# Tuning a nanobody against a LysR substrate-binding domain

The target is a bacterial LysR substrate-binding domain-containing protein: MNHCIIQQRLRSMYPDLTVDLLLTDTTVDLFTERIDLAIRLGLLADSALIAQQLMQTRYFVCASPQYLKQKGHPKIPSDIENHNCLLFPLAGFRSKWRFRSSDREETEVSVQGHTIISNAIALQHCAIAGMGLALLPNWLIEDDLRDGRLVDVFSSYAVTATEFGTAAWLVYPSRAYVPLKVRVFIDFLKQVISG

The binder starts as this nanobody: QVQLVESGGGLVQAGGSLRLSCAASGFTFPVWRMEWYRQAPGKEREGVASVYYLGHGTRYADSVKGRFTISRDNAKNTVYLQMNSLKPEDTAVYYCNVKTVIGMIGKLSYWGQGTQVTVSA

The predicted pose of the binder on its target:
């Protein structure tokens, strides 16, 4: 069941190059699915594929000041059950958020909401508009946190939708299975994503 | 294929105005951020102005606040920089930068080739 797979065609500065890119939080057989490469979130263990870490991403449970004034500021993660959550349709993001306290105690909170938003930009804007709590990555919202459009609701916790210590991984077959054109595209992605 | 086409640079006397534009094409989804950077000879590239998709969060370098205005036309995927009260210190190559997002994973950044702005005393 692949309701969280996002297939994107990235046009590069190499106009004759076409690469099928898969965005997923699940294991995939690149040969069976005819995928040149994948970007995965989470822990990458026990894999025969080549994997390179693209980035680590911090996540924040965010809400606008307006929302918090109207609905109250959650004090502990379980308080989320009393709030409307704006959900991204990847499995981890949609159902359970994980919290780690300063004492390294980990808890999961089931999240529910009537709003599922498959676009990260739209999710950001709906949170700013005061529609609910959202789990958002640091790189998307750093200006909103700085400027006060969004508040880090659980600033004393580390939060994730997957596993702590995870990253975005670039995953592809061994070099014997990767055409030169795909290798050029991989190098381009590592350049532009990390920048 | 992604293309960024910058225009509107040139030579202008101090106190004058220029309007830069950058048309972005080849994107299949909304462009998240559009920005202008500049690089003067012998200096590092610096951010000038930034605007998000729905216009929230506009930002300006302190050196240009009140003189420059960034705006975008989302229907045309085009960003503009209105530069007023130009000073010789504004002489630089101006670069368009466009950012998109990949789900909740990360962002991609694209650069234009630059347009020269020269402000004479």
């Amino acid at each position: 069941m692949n309701h969280c797979i996002i297939q994107q065609r990235l046009r590069s500065m190499y106009p004759d190059l076409t690469v099928d890119l898969l965005l997923t939080d699940t294991t995939v057989d690149l040969f069976t699915e005819r995928i040149d490469l994948a970007i995965r979130l989470g822990l990458l263990a026990d894999s025969a594929l080549i994997a390179q870490q693209l980035m680590q991403t911090r996540y924040f449970v965010c809400a606008s000041p307006q929302y918090l004034k109207q609905k109250g500021h959650p004090k502990i993660p379980s308080d989320i059950e009393n709030h409307n959550c704006l959900l991204f349709p990847l499995a981890g993001f949609r159902s359970k958020w994980r919290f780690r306290s300063s004492d390294r105690e980990e808890t999961e909170v089931s999240v529910q909401g009537h709003t599922i938003i498959s676009n990260a930009i739209a999710l950001q804007h709906c949170a700013i508009a005061g529609m609910g709590l959202a789990l958002l990555p640091n790189w998307l919202i750093e200006d909103d946190l700085r400027d006060g459009r969004l508040v880090d609701v659980f600033s004393s916790y580390a939060v994730t939708a997957t596993e702590f210590g995870t990253a975005a991984w670039l995953v592809y077959p061994s070099r014997a299975y990767v055409p030169l054109k795909v290798r050029v595209f991989i190098d381009f992605l590592k350049q532009v994503i990390s920048g | 294929q992604v293309q960024l086409v910058e225009s509107g640079g040139g030579l202008v006397q101090a106190g004058g105005s220029l309007r830069l534009s950058c048309a972005a094409s080849g994107f299949t989804f909304p462009v998240w951020r559009m920005e202008w950077y500049r690089q003067a000879p012998g200096k590092e590239r610096e951010g000038v102005a930034s605007v998000y998709y729905l216009g929230h969060g506009t930002r300006y370098a302190d050196s240009v606040k009140g003189r420059f205005t960034i705006s975008r036309d989302n229907a045309k995927n085009t960003v503009y920089l209105q530069m007023n009260s130009l000073k010789p210190e504004d002489t630089a190559v101006y670069y368009c930068n466009v950012k998109t997002v990949i789900g909740m994973i990360g962002k991609l950044s694209y650069w234009g080739q630059g347009t020269q702005v020269t402000v004479s005393a």

The site is largely hydrophobic. The binder's CDR3 loop lays M104 against target F88, F93 and P137, and I105 against target strand residues L23, I39 and L41. In CDR1, W32 meets target I121, W139 and L140, while CDR2 faces a more polar rim around target H125 and D143.

No experiment backs these structures or binding outcomes; all are predictions. Each design is built on the best so far, called the baseline, and compared with it.

## P30F/I105W

Do the aromatic mutations P30F/I105W help? The design ranks worse. In CDR1, F30 leans more firmly on target I121. In CDR3, W105 reaches target T24, L90 and A168, but its backbone hydrogen bond moves from target W139 to T57. The added bulk may disturb the loop's seating.

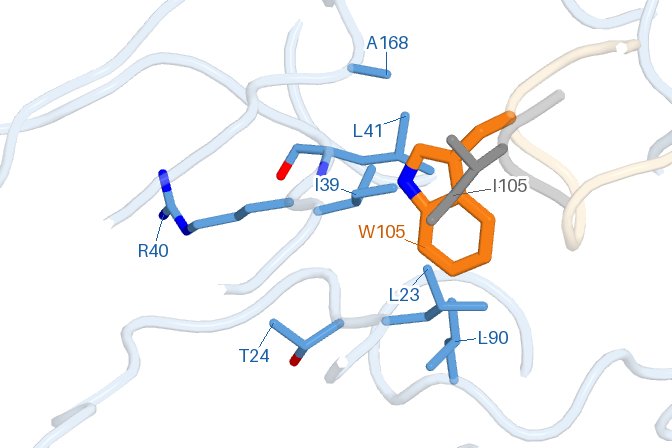
I105W near target L23, I39 and L41, with the old side chain gray, the new one orange and target residues blue. These views use one predicted model apiece and draw its polar contacts as dashes; the text follows the consensus of the predictions, so the two can differ.

## L108I/S109P

What does L108I/S109P do near the end of CDR3? It underperforms in silico. Binder I108 keeps target V192 but loses I193, while P109 settles against target V192 and G195. Proline restricts the backbone, which may offset its new contacts.

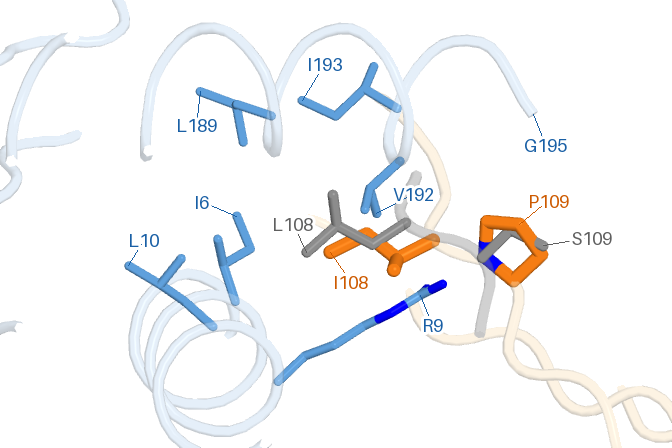
L108I/S109P beside target R9, V192, I193 and G195.

## I105V/L108I

How does the conservative pair I105V/L108I fare? It ranks better and becomes the baseline. The smaller V105 gives up target L23 but retains I39, L41 and the backbone hydrogen bond to W139. Binder I108 holds both target V192 and I193. The contacts do not clearly explain the gain, though the result suggests that proline was the previous design's liability.

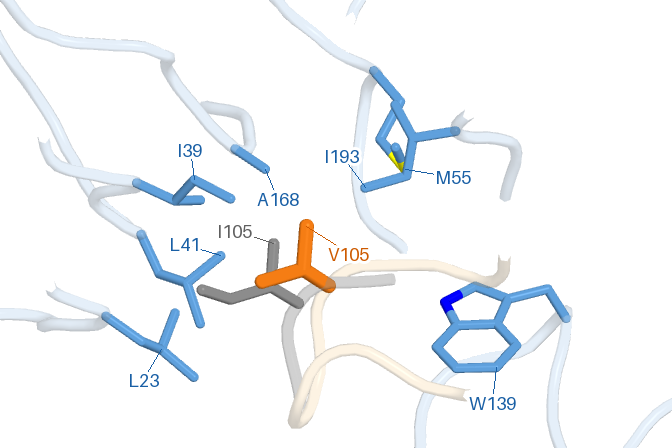
I105V among target L23, I39, L41 and W139.

## T28M/V101W

Does T28M/V101W, enlarging CDR1 and CDR3, pay off? It is predicted to bind far more weakly. Binder M28 finds target R9 and F188 where threonine had no lasting partner, and W101 adds target N119 to I121 and W139. However, binder W32 and H56 lose hydrogen bonds to target Q124 and H125, perhaps because the larger residues displace them.

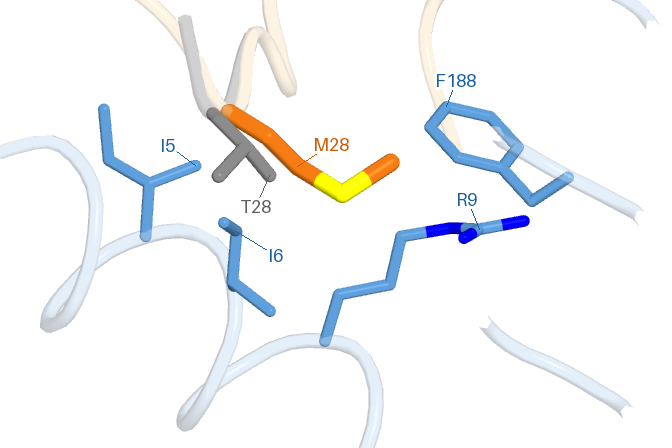
T28M near target R9 and F188, with the old binder overlaid on the new pose.

## I102V/I108W

What if I102V/I108W shrinks one CDR3 residue and enlarges another? The result is far inferior by the score. Position 102 loses its light touch on target I39 and I193. W108 adds target L189, but neighboring binder K107 loses its backbone hydrogen bond to target S194, which hints at local rearrangement.

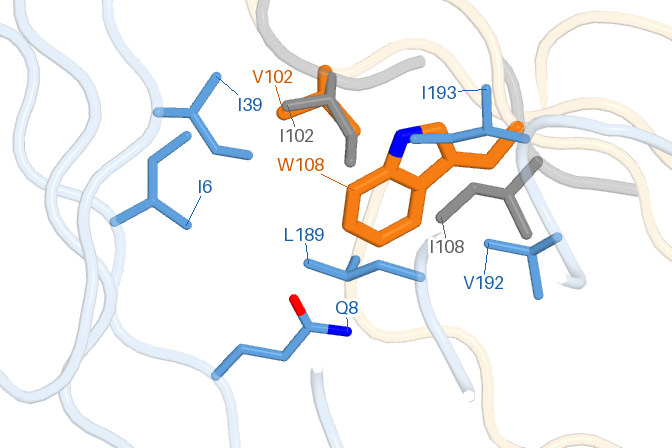
I102V/I108W with target I39, L189, V192 and I193.

## P30N/G106H

What follows from replacing proline and glycine in P30N/G106H? The design ranks far worse, and its placement is too uncertain to read contacts from. In the baseline, binder P30 grazes target N119 and I121, while G106 lies close to target M55, W139 and I193. Histidine may not fit that gap.

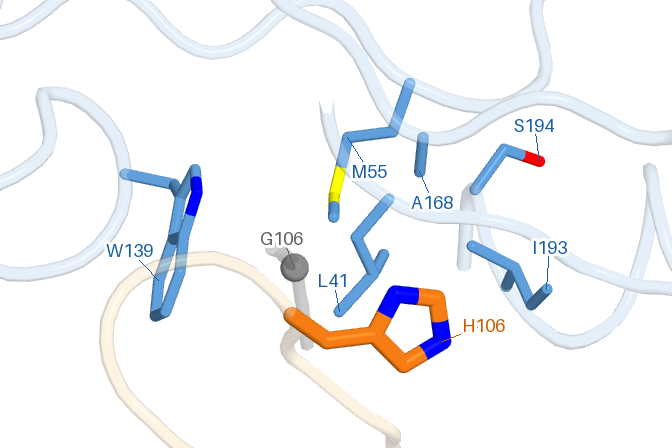
G106H amid target M55, W139, I193 and S194.

## Y52E/G103D

How do two acidic mutations, Y52E/G103D, suit this site? They outperform the baseline in silico, and both carry forward. In CDR2, tyrosine rested on target D144; E52 instead hydrogen-bonds to target Q124, despite the nearby negative charge. In CDR3, D103 turns glycine's glancing contacts into packing against target F88, N119 and A120, with hydrogen bonds to Q8 and the A120 backbone. Either mutation could account for the gain.

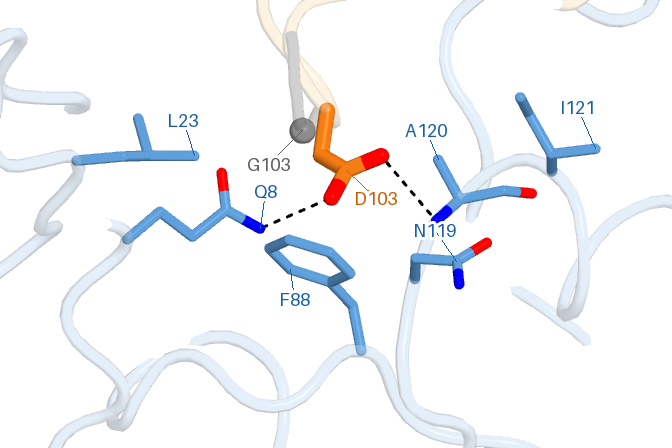
G103D beside target Q8, F88, N119 and A120.

## M104V/G106I

What do the branched side chains of M104V/G106I bring to CDR3? Predicted binding is far weaker, with no reliable pose. Binder M104 had nestled among target Y59, F88, F93 and P137. Valine may be too short for that pocket, and isoleucine too large for glycine's place.

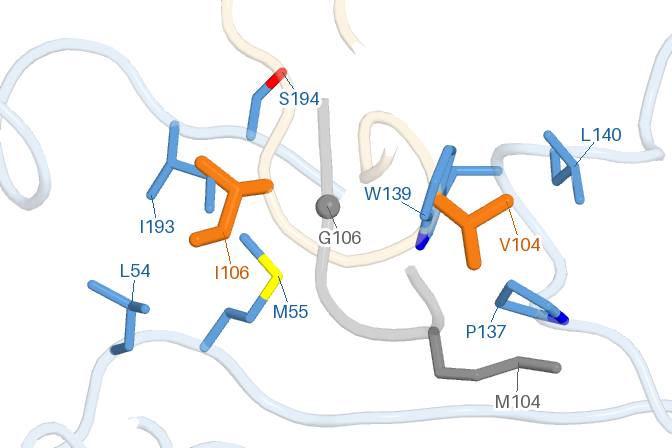
M104V/G106I overlaid on the earlier pose, near target M55, P137 and W139.

## F29W/K107H

Is F29W/K107H a useful exchange? It is inferior by the score. In CDR1, position 29 trades target L10, L21 and F185 for I6. In CDR3, H107 still lies against target W139 but lacks the backbone hydrogen bond to S194. Binder W32 and E52 also lose their bonds to target Q124, so the cost may be spread across loops.

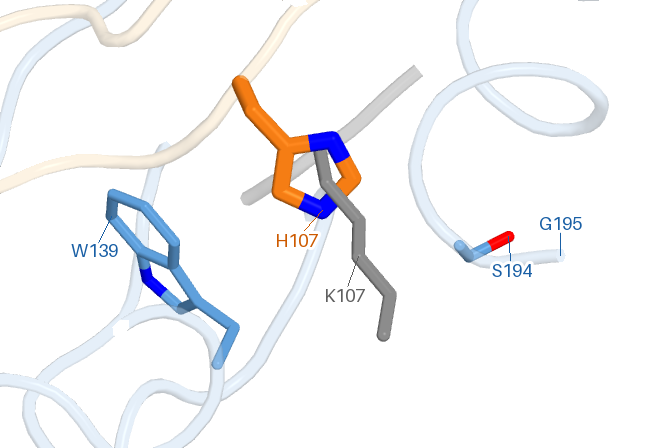
K107H next to target W139, S194 and G195.

## V31L/M104P

Where does V31L/M104P land? It underperforms badly in silico and cannot be placed with confidence. Binder V31 only brushed target I121, whereas M104 filled an aromatic pocket and made a backbone hydrogen bond to target Y59. Proline lacks both methionine's reach and a backbone NH, making it the likelier cause.

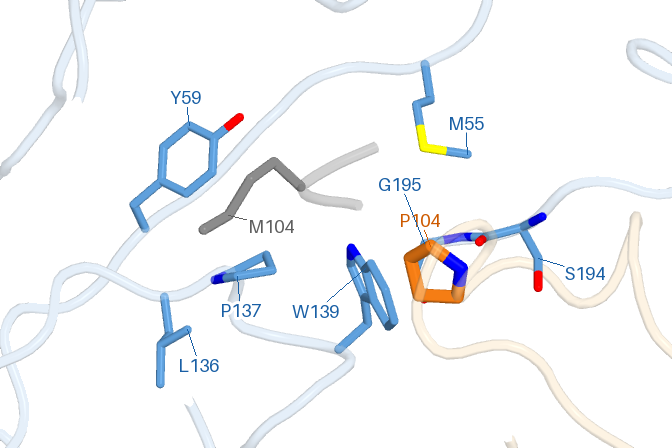
M104P overlaid on the earlier pose, near target Y59, L136 and P137.

## F29I/L54F

What happens when F29I/L54F removes a ring from CDR1 and adds one to CDR2? The design is predicted to bind more tightly and becomes the baseline. Binder F54 spans target I121 and H125, where leucine reached only H125. I29 keeps no regular contact, so the old packing on target L10, L21 and F185 appears dispensable. Broader coverage of the helix by F54 is a plausible, though unisolated, benefit.

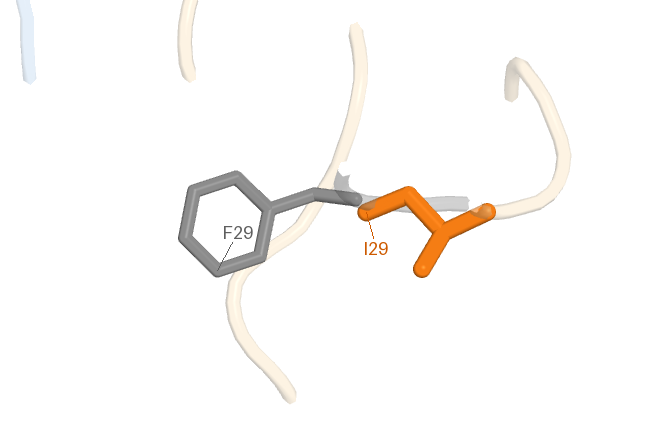
F29I with the old binder overlaid on the new pose and no target residue near enough to draw.

## V105I/Y110R

Does V105I/Y110R, which restores the original isoleucine, help? It ranks worse. Binder I105 regains target L23 but loses L41 and M55. Position 110 leaves target F188 for M13, giving up an aromatic pairing. Either loss could matter.

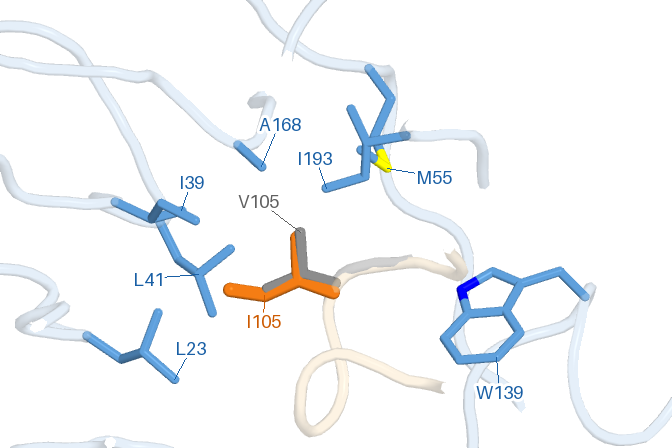
V105I among target L23, I39, L41 and M55.

## G106R/K107L

What if G106R/K107L moves the positive charge one place along CDR3? The design is far inferior by the score. The binder shifts, R106 merely skims target L41 and W139, and L107 keeps W139 without the backbone bond to target S194. Binder I102 also leaves target I39 and I193, consistent with arginine forcing the loop aside.

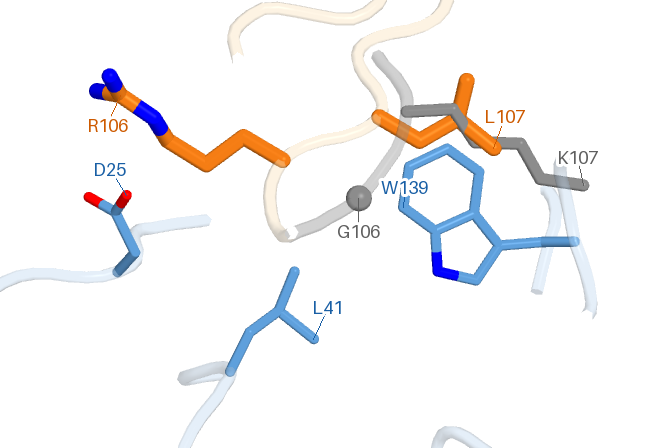
G106R/K107L near target D25, L41 and W139, with the old binder overlaid on the new pose.

## M104V/K107T

How do the shorter side chains of M104V/K107T perform? They rank far worse. The pose changes, and neither residue stays in contact with the target. Gone are the aromatic pocket contacts, lysine's packing on target W139, and the backbone bonds to target Y59 and S194. Length seems important at one or both positions.

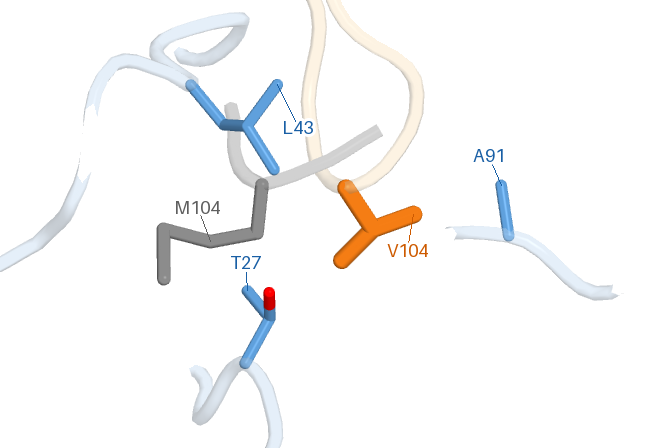
M104V with target T27, L43 and A91, the old binder overlaid on the new pose.

## V101E/G106L

What is the effect of V101E/G106L? The design is predicted to bind far more weakly, and no dependable pose emerges. Glutamate would put a charge where binder V101 sat against hydrophobic target I121 and W139, while leucine may crowd the space beside target I193.

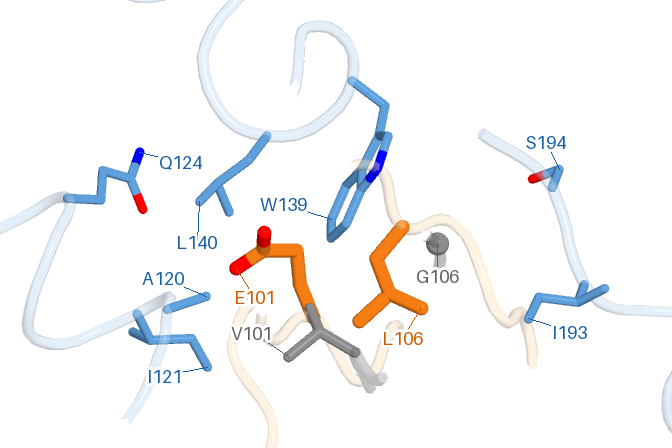
V101E/G106L overlaid on the earlier pose, near target I121, W139 and I193.

## F54H/V105M

How does F54H/V105M compare? It underperforms by a wide margin in silico. Binder H54 keeps target H125 but loses I121. M105 only grazes target I39, L41 and M55, and its backbone bond to W139 disappears as the binder shifts. A long, flexible side chain may seat less well here than compact valine.

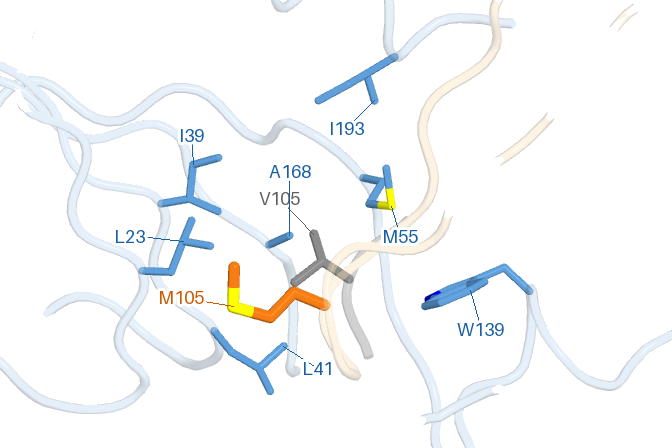
V105M beside target I39, L41, M55 and W139.

## D103H/M104W

Do the neighboring rings of D103H/M104W suit CDR3? The design ranks worse. Binder H103 preserves aspartate's contacts, and W104 adds target L41, A120, L123 and L136. Yet binder W32, I102 and V105 lose target W139, I39 and L41, respectively. The pocket appears to accept tryptophan at the expense of surrounding contacts.

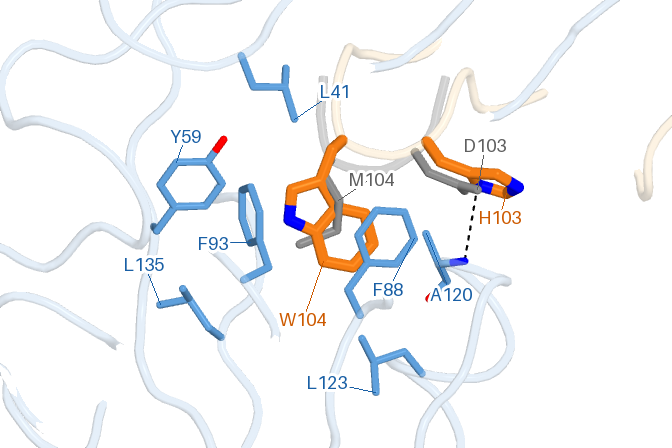
D103H/M104W among target Y59, F88, F93 and A120.

## D103Q/G106S

What about the neutral, polar pair D103Q/G106S? It is far inferior by the score. Binder Q103 keeps target F88 but exchanges N119 and A120 for N2, while S106 presses on target M55. The pose moves, and binder W32 loses its bond to target Q124. Even serine may be too large at 106, although glutamine could share the blame.

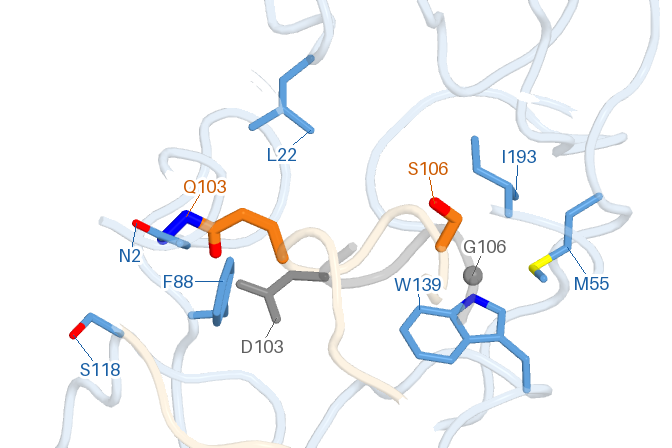
D103Q/G106S near target N2, M55, F88 and W139.

## The resulting nanobody

The best design overall carries F29I/Y52E/L54F/G103D/I105V/L108I: QVQLVESGGGLVQAGGSLRLSCAASGFTIPVWRMEWYRQAPGKEREGVASVEYFGHGTRYADSVKGRFTISRDNAKNTVYLQMNSLKPEDTAVYYCNVKTVIDMVGKISYWGQGTQVTVSA

It ranks far better than the starting nanobody, and its interface is predicted with confidence.

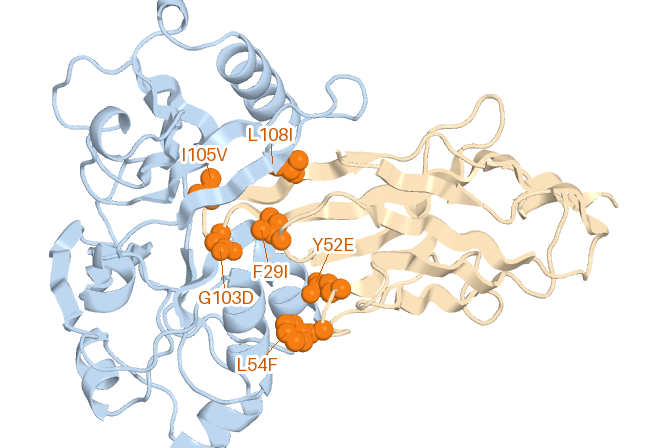
The whole final complex, with the target pale blue, the binder pale orange and the mutated side chains as orange spheres.

## What this target wants

The predictions favor a closely fitted, mostly hydrophobic CDR3. Binder position 104 suits a long, flexible methionine among target Y59, F88, F93 and P137. Compact valines suit 101 and 105, while isoleucines at 102 and 108 cover the patch around target I193. Binder M104, V105 and K107 also make backbone hydrogen bonds to target Y59, W139 and S194, respectively.

Around that core, the favored design sets aromatic W32 and F54 against target I121, and Y110 against target F188. Its polar residues have specific partners: binder E52 bonds to target Q124, D103 to the target A120 backbone, and binder R33 and R59 form salt bridges with target D143.

The predictions argue for keeping glycine at binder position 106, since every design replacing it ranks far worse. They also disfavor valine or proline at 104, bulk or negative charge at 101, large residues at 105 and replacement of K107. Because mutations come in pairs, these preferences remain inferences. The recurring lesson is that a larger side chain can gain contacts of its own while the design loses more valuable ones nearby.